Researcher: The target is a hemerythrin domain-containing protein from Calditrichota.

Target sequence: MKRSKYLIPLSWEHHAALVNANRVKRGLEIMAQEQIIREFIDYVWKTDLHPHFDREESVLATGADWQKVPEEFRRHMLDDHREFELLAKTIAEEDDTDRLREAMIRFSDLLDAHVRFEERQLFPAIEKVYDKTTLQRAGKELKKRHVPGCVIWKPEFWKK

Starting minibinder: MLEELLDNMGLDDLTPEQREKMEKTVKKLEKQYKENPSMSEKEFFAYLIQVLAHMAFFGFDSEF

Predicted starting complex, target first:
Amino acid sequence: MKRSKYLIPLSWEHHAALVNANRVKRGLEIMAQEQIIREFIDYVWKTDLHPHFDREESVLATGADWQKVPEEFRRHMLDDHREFELLAKTIAEEDDTDRLREAMIRFSDLLDAHVRFEERQLFPAIEKVYDKTTLQRAGKELKKRHVPGCVIWKPEFWKK
Amino acid sequence: MLEELLDNMGLDDLTPEQREKMEKTVKKLEKQYKENPSMSEKEFFAYLIQVLAHMAFFGFDSEF
């Protein structure tokens, strides 16, 4: 199925998010230093993910057409976004290495699952029920505010 | 080029079939880019990451 051009900016942000989720997962698997991974997550959260979720909520997931999307999907998106806020705070503040590692594993897993939910279930539902003019107006704002996401990061802690 | 991209993305557990498909795609796109450069080398690298991320995470038969 072909993604609506009006949602492509969000899907590009999702590709970067999946790459970064994978980087976190690999870093944890090869036992990279937790402090290095935490700094990466904090940067990605503040520069990429939190603003991305805010754009989804303020630009796309609003108004009368949003109410046509199944309640289960609407709730799922918002619940995940709120959980990320709690996880990001936990990751930034946790002093116990085991609990920090557990939170970072959860962050990576949730990010992967959340993006797949949006791409495979939520966005198709939006594309099905949104009026063309509603989607076009949202798409214009999403393209204007698009941020490509973190591609370059040092140290590359996910590499052996 | 493929190994550099996969290293950047942290992808090292692809099946031989997936890797072969990615390599064919990258070689095709590199050839097209060399014959008619339409963007900077940095932009092309970022574009390849988008293509490979789509293949790795959403499947090789999907269009985006």

Modeller: All the structures and binding outcomes here are computed, and none is a measurement.

Researcher: The first round is N8D. Asn8, in the binder's first helix, hydrogen-bonds to target Arg23 through both backbone and side chain. Is the mutation predicted to hurt or help binding?

Modeller: It hurts, and the model cannot place the variant reliably. Aspartate looks like a natural partner for arginine, but it gives up the amide's hydrogen-bond donor, and its charge may sit badly near target Glu156. The starting design remains the baseline.

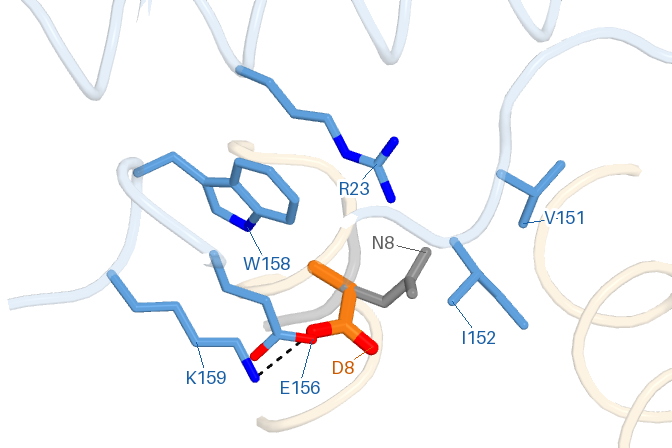
N8D near target Arg23 and Glu156, with the old side chain gray, the new one orange and target residues blue. Throughout, dashed lines are the polar contacts of just the one model drawn; the discussion ignores those that don't recur across predictions.

Researcher: Phe57, in the binder's third helix, rests against target Leu18 and Val19, and its backbone hydrogen-bonds to Arg116. Does F57L make the modelled binder stickier?

Modeller: No, it is predicted to be less sticky, with no dependable binding arrangement. Leucine is still hydrophobic, but probably covers this patch less well than a broad ring. Phe57 stays.

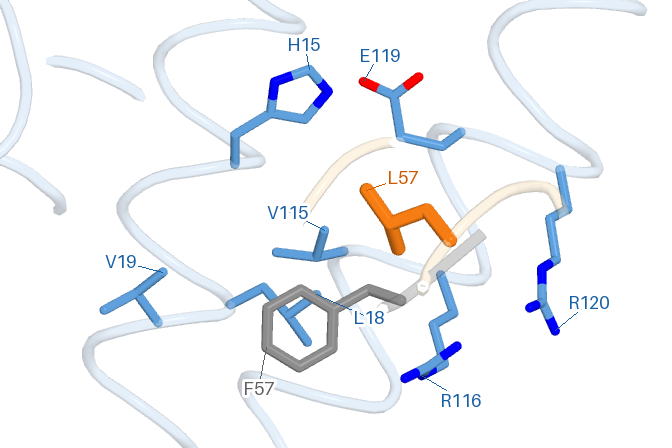
F57L beside target Leu18, Val19 and Arg116.

Researcher: Binder Leu11, in the loop after the first helix, only grazes target Asn22. Should I prioritize L11H?

Modeller: No, deprioritize it. Predicted binding falls sharply, and the binder's placement becomes uncertain. So faint a contact doesn't explain that. Leucine may instead anchor the loop against the binder's own core.

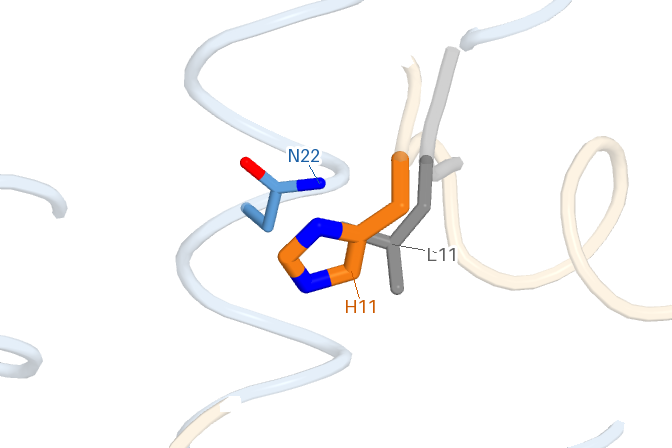
L11H next to target Asn22.

Researcher: Next come I49M, F57Y and F64M together. Binder Ile49, in the third helix, touches target Val151, Phe57 covers Leu18 and Val19, and the terminal Phe64 lies against His15. Is predicted affinity enhanced over the baseline?

Modeller: No, it is diminished. Met49 shifts to target Cys150 and Met64 to Arg3, while Tyr57 keeps only Leu18. Binder Asp7, Asn8 and Phe45 gain contacts with target Lys159, Glu156 and Ile152 respectively, but binder Gln50 loses its hydrogen bonds to Trp12 and His15. This round alone cannot assign blame, and none of the mutations is kept.

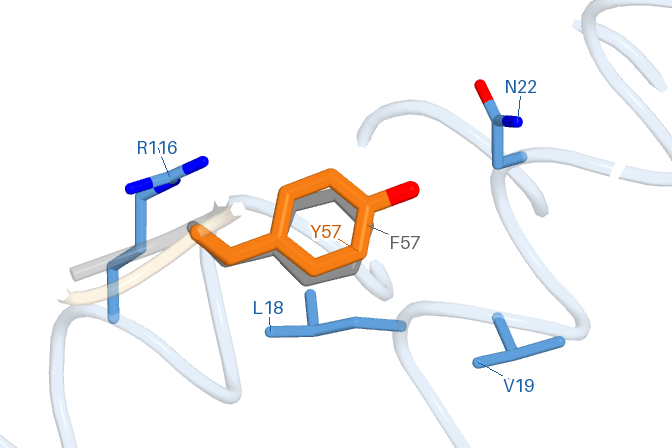
F57Y, one of the round's mutations, with target Leu18, Val19, Asn22 and Arg116.

Researcher: Then take F57Y alone, at that same Leu18 and Val19 patch. Does it hurt or help in the prediction?

Modeller: Neither. Tyr57 again touches only Leu18, and the gains at binder Asp7, Asn8 and Phe45 recur. They may be offset by losses, including binder Met9's contact with target Val19 and Gln50's bond to the Trp12 backbone. An aromatic ring seems to be what matters here, and the previous setback probably involves one or both methionines. The baseline keeps Phe57.

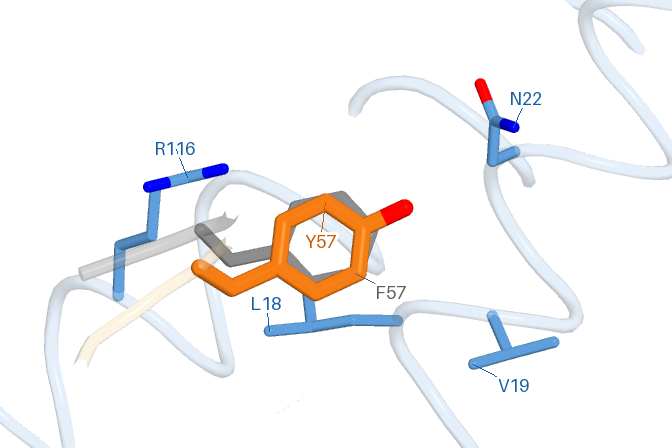
F57Y alone, with target Leu18, Val19, Asn22 and Arg116.

Researcher: Its neighbour on the binder, Phe58, contacts target His15, Leu18 and Glu119. Is F58L expected to be stickier?

Modeller: Yes, stickier in the prediction, and it becomes the baseline. Leu58 gives up His15, keeps Leu18 and Glu119, and adds a backbone hydrogen bond to Arg120. Binder Phe57 now reaches target Asn22, Asp61 forms a salt bridge with Arg116, and Asn8 bonds to the Val151 backbone. The smaller hydrophobic side chain may let the helix settle more closely.

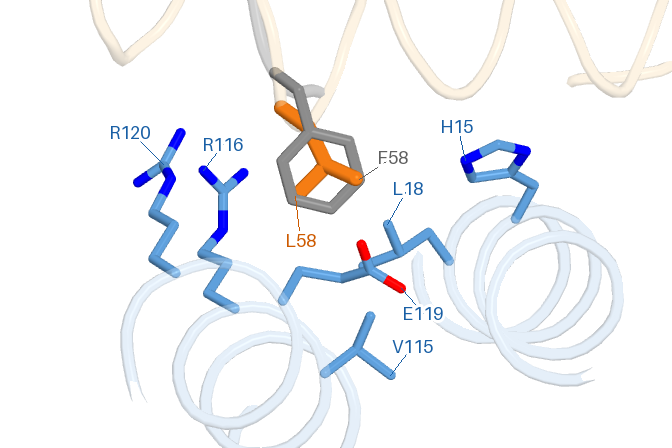
F58L among target His15, Leu18, Glu119 and Arg120.

Researcher: Should I prioritize L58Q, replacing the leucine that now meets target Leu18 and Glu119?

Modeller: No, predicted binding drops steeply, and no credible docking emerges. Despite the charged residues nearby, this spot seems to need a nonpolar surface against Leu18 and the carbon stem of Glu119. A polar amide would be costly to bury there, so Leu58 stays.

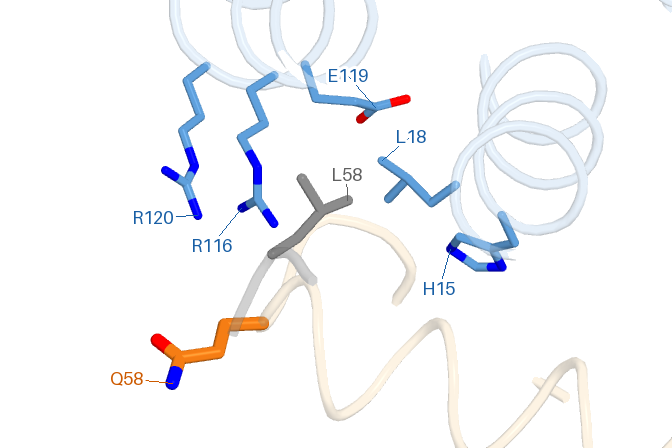
L58Q near target Leu18, Glu119 and Arg120.

Researcher: Now N8S, Y33H and F44L together. Binder Asn8 hydrogen-bonds to target Arg23, Trp158 and the Val151 backbone. Tyr33 in the second helix and Phe44 in the third make no lasting target contact. Is computed affinity enhanced?

Modeller: Yes, enhanced in the model, and all three enter the baseline. Ser8 keeps the bonds to Arg23 and Trp158 but not Val151, while His33 and Leu44 stay off the target. Binder Phe45 gains contact with target Ile152 and Ile49 with Val151, though Gln50 loses a hydrogen bond to His15. Closer packing could explain the gain, but this round cannot credit any single mutation.

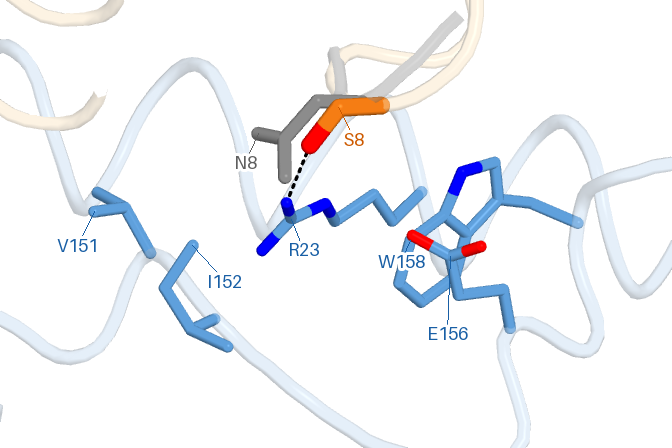
N8S, one of the round's mutations, with target Arg23, Val151 and Trp158.

Researcher: Ser62, in the binder's tail, has no steady partner on the target. Does S62E hurt or help predicted binding?

Modeller: Neither. Glu62 finds no partner either, so its charge probably just faces solvent. The baseline is unchanged.

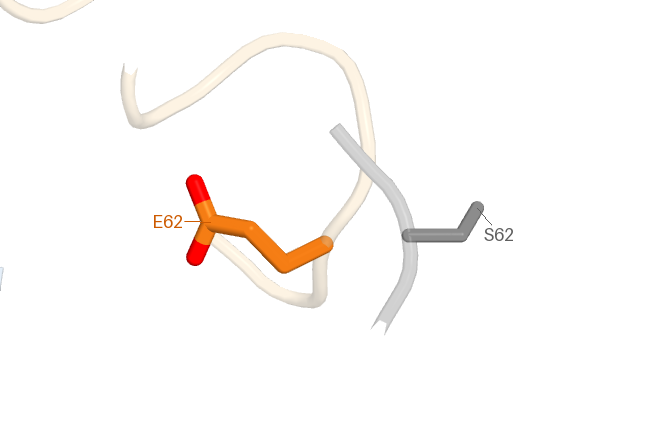
S62E, with the old binder laid onto the new pose and no target residue near enough to draw.

Researcher: Consider M9E, L58D and D61E together. Binder Met9 lies against target Val19, with a backbone bond to Asn22. Leu58 meets Leu18 and Glu119, and Asp61 pairs with Arg116. Is the modelled binder stickier?

Modeller: No, it is predicted to be far less sticky, and its position is unresolved. Two hydrophobic contacts are replaced by acids, one beside the target's own Glu119. That is a plausible cause and agrees with L58Q, but the individual effects cannot be separated. All three are discarded.

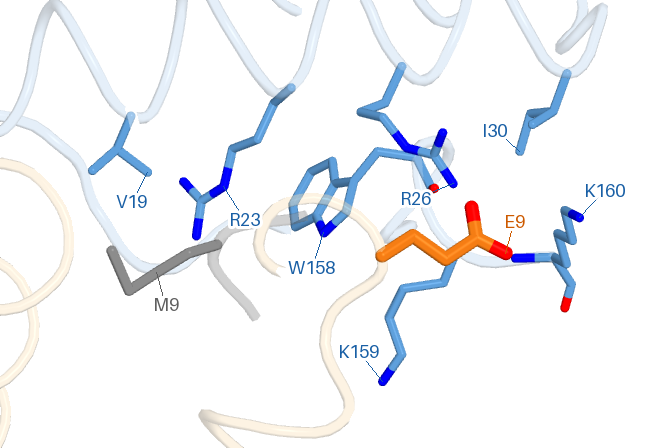
M9E, with the variant laid onto the earlier design's pose, near target Val19, Arg23 and Arg26.

Researcher: Binder Ser8 bonds to target Arg23 and Trp158. Should I prioritize the reversion S8N?

Modeller: No, deprioritize it, as predicted binding falls. Asn8 keeps those bonds and even adds one to Glu156, so the contacts don't explain the loss. It does show that serine contributes in this background. Since aspartate also fares poorly, the position may simply suit a smaller side chain. Ser8 stays.

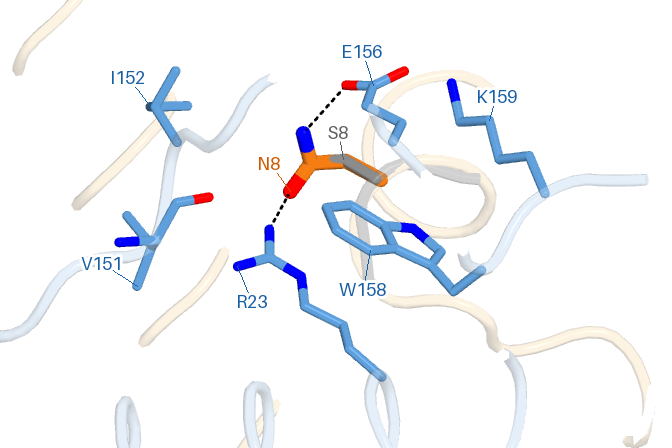
S8N with target Arg23, Glu156 and Trp158.

Researcher: Back to binder Leu11, which just brushes target Asn22. Does L11S show enhanced affinity in the model?

Modeller: No, predicted affinity is greatly diminished, although Ser11 brushes Asn22 in the same way. Both a large and a small polar replacement now fare badly. I infer that leucine's hydrophobic bulk supports the loop, positioning binder Gly10 and Asp12 for the target. Leu11 stays.

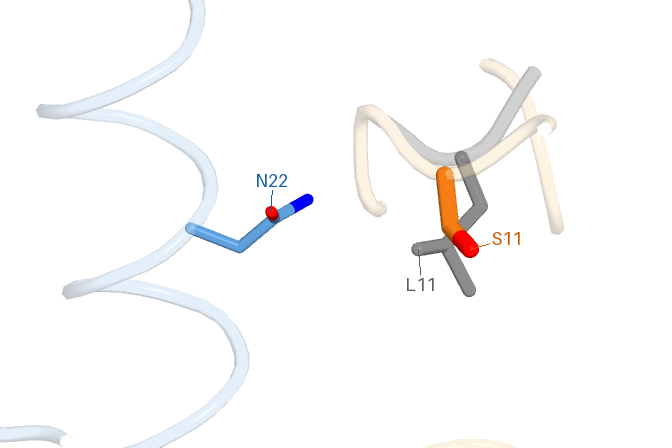
L11S next to target Asn22.

Researcher: Ala53, in the binder's third helix, sits against target His15. Is A53E predicted to hurt or help?

Modeller: It hurts badly, and the model no longer settles on a bound arrangement. Alanine's methyl group probably fits a tight space where glutamate would bring both excess bulk and a buried charge. Ala53 stays.

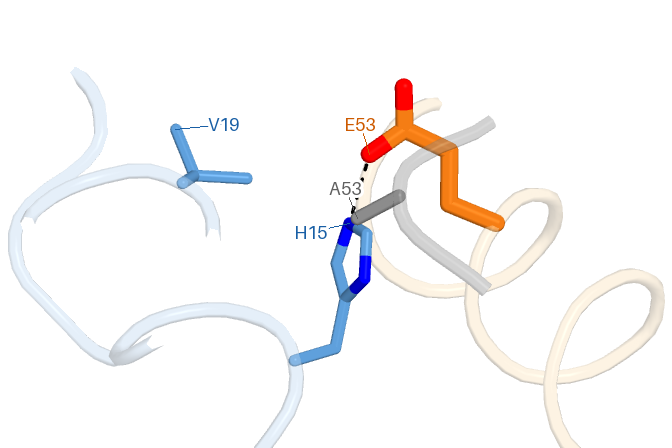
A53E facing target His15 and Val19.

Researcher: Binder His33 makes no persistent target contact. Is the reversion H33Y expected to be stickier?

Modeller: No, about equally sticky in the prediction. Tyr33 also stays clear of the target, which suggests that Y33H adds little to the earlier triple mutation. The baseline retains His33.

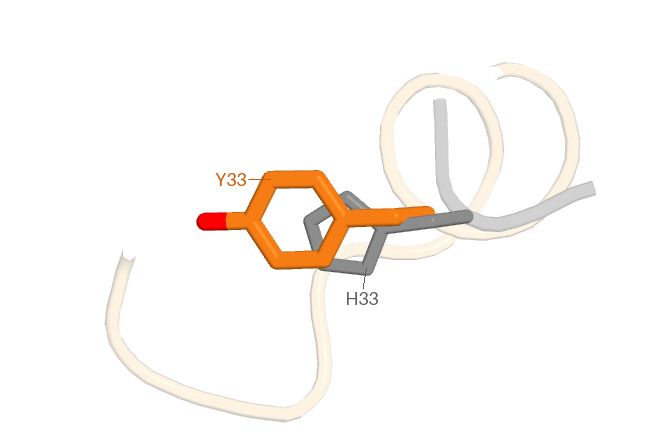
H33Y, with no target residue close enough to show.

Researcher: Binder Gln50, in the third helix, leans on target Trp12 and makes a backbone hydrogen bond to His15. Should I prioritize Q50K?

Modeller: There is no particular reason to, since predicted binding is about unchanged. Lys50 keeps both interactions and also lies against His15, but binder His54 loses its hydrogen bond to that residue. The gain and loss may cancel. Gln50 remains in the baseline.

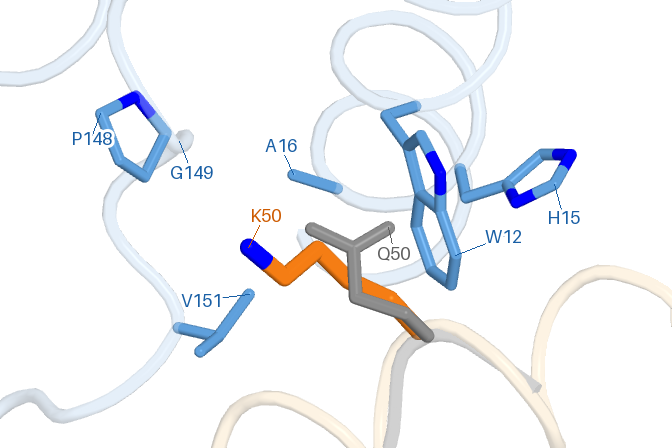
Q50K beside target Trp12, His15 and Ala16.

Researcher: Glu63, in the binder's tail, holds no regular contact with the target. Does E63Y enhance computed affinity?

Modeller: No, it comes out comparable, and the mutation is not kept. Tyr63 forms no stable contact either, presumably because the tail offers no position from which its ring can pack.

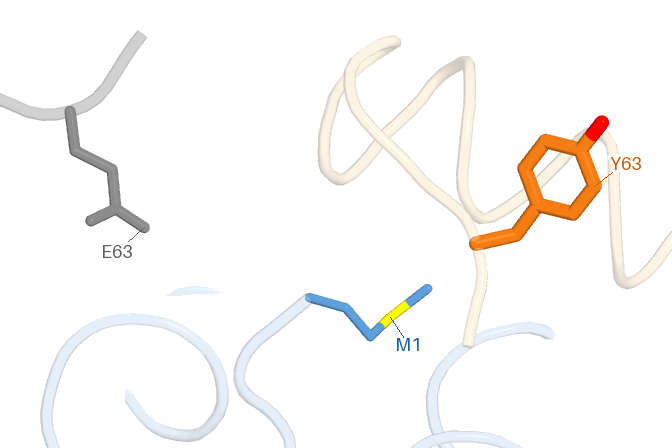
E63Y near target Met1, with the old binder laid onto the new pose.

Researcher: Take Q50L, again replacing the glutamine that meets target Trp12 and His15. Does it hurt or help predicted binding?

Modeller: It helps, and becomes the baseline. Leu50 keeps the backbone bond to His15 and nestles against Trp12, His15 and Ala16. A branched nonpolar side chain probably fills this patch better than glutamine or lysine, with no polar tip to accommodate.

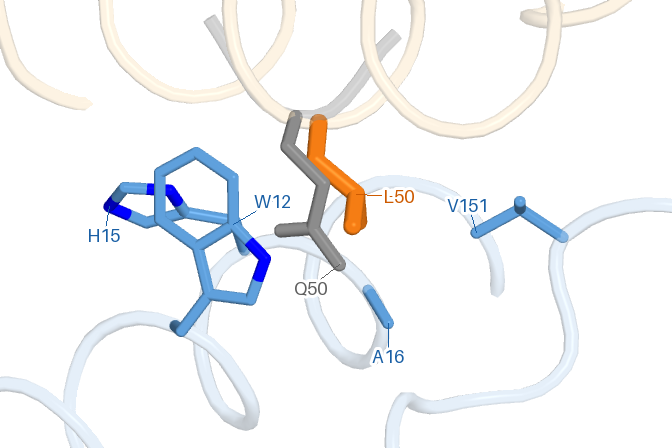
Q50L beside target Trp12, His15 and Ala16.

Researcher: Asp13, in the loop after the binder's first helix, has no consistent target partner. Does D13N make the modelled binder stickier?

Modeller: No, about equally sticky by prediction, so Asp13 stays. Asn13 makes no steady contact either. The charge here seems dispensable, probably because neighbouring Asp12 supplies the salt bridge to target Arg26.

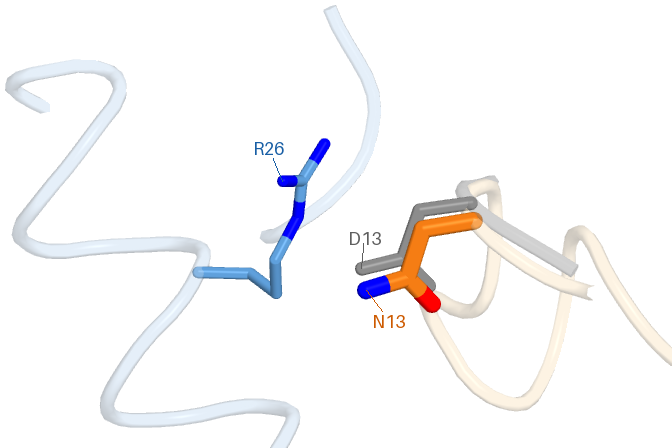
D13N near target Arg26.

Researcher: Which design is best overall?

Modeller: The one carrying N8S, Y33H, F44L, Q50L and F58L. It is predicted to bind far better than the starting design, with a confidently modelled interface.

Final sequence: MLEELLDSMGLDDLTPEQREKMEKTVKKLEKQHKENPSMSEKELFAYLILVLAHMAFLGFDSEF

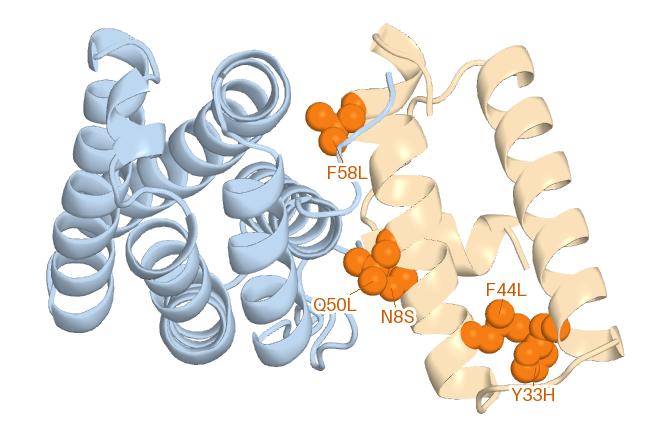
The whole final complex, with the target pale blue, the binder pale orange and the side chains that differ from the start as orange spheres.

Researcher: What does this target want from a binder?

Modeller: The predictions favor a largely hydrophobic helix laid across target Trp12, His15, Ala16, Leu18 and Val19. On the binder, that means leucine at 50 and 58, a small alanine at 53 and an aromatic ring at 57. Binder Tyr47 and Val51 also cover Trp12, His54 hydrogen-bonds to His15, and Phe45 and Ile49 reach Ile152 and Val151, though none of these is tested alone.

Polar contacts surround that patch. Serine is favored at binder position 8, facing target Arg23 and Trp158. The backbone of binder Met9 and Gly10 meets Asn22, while Asp12 pairs with Arg26 and Asp61 with Arg116 and Arg120. Leu11 is worth keeping despite its faint contact, probably to hold the loop in shape.

The predictions argue against polar replacements at binder positions 11 and 58, glutamate at 53, leucine at 57, and aspartate or asparagine at 8. The mutations tried at 13, 33, 62 and 63 make little difference. Here, a side chain's size and fit appear to count for more than an extra hydrogen bond or charge.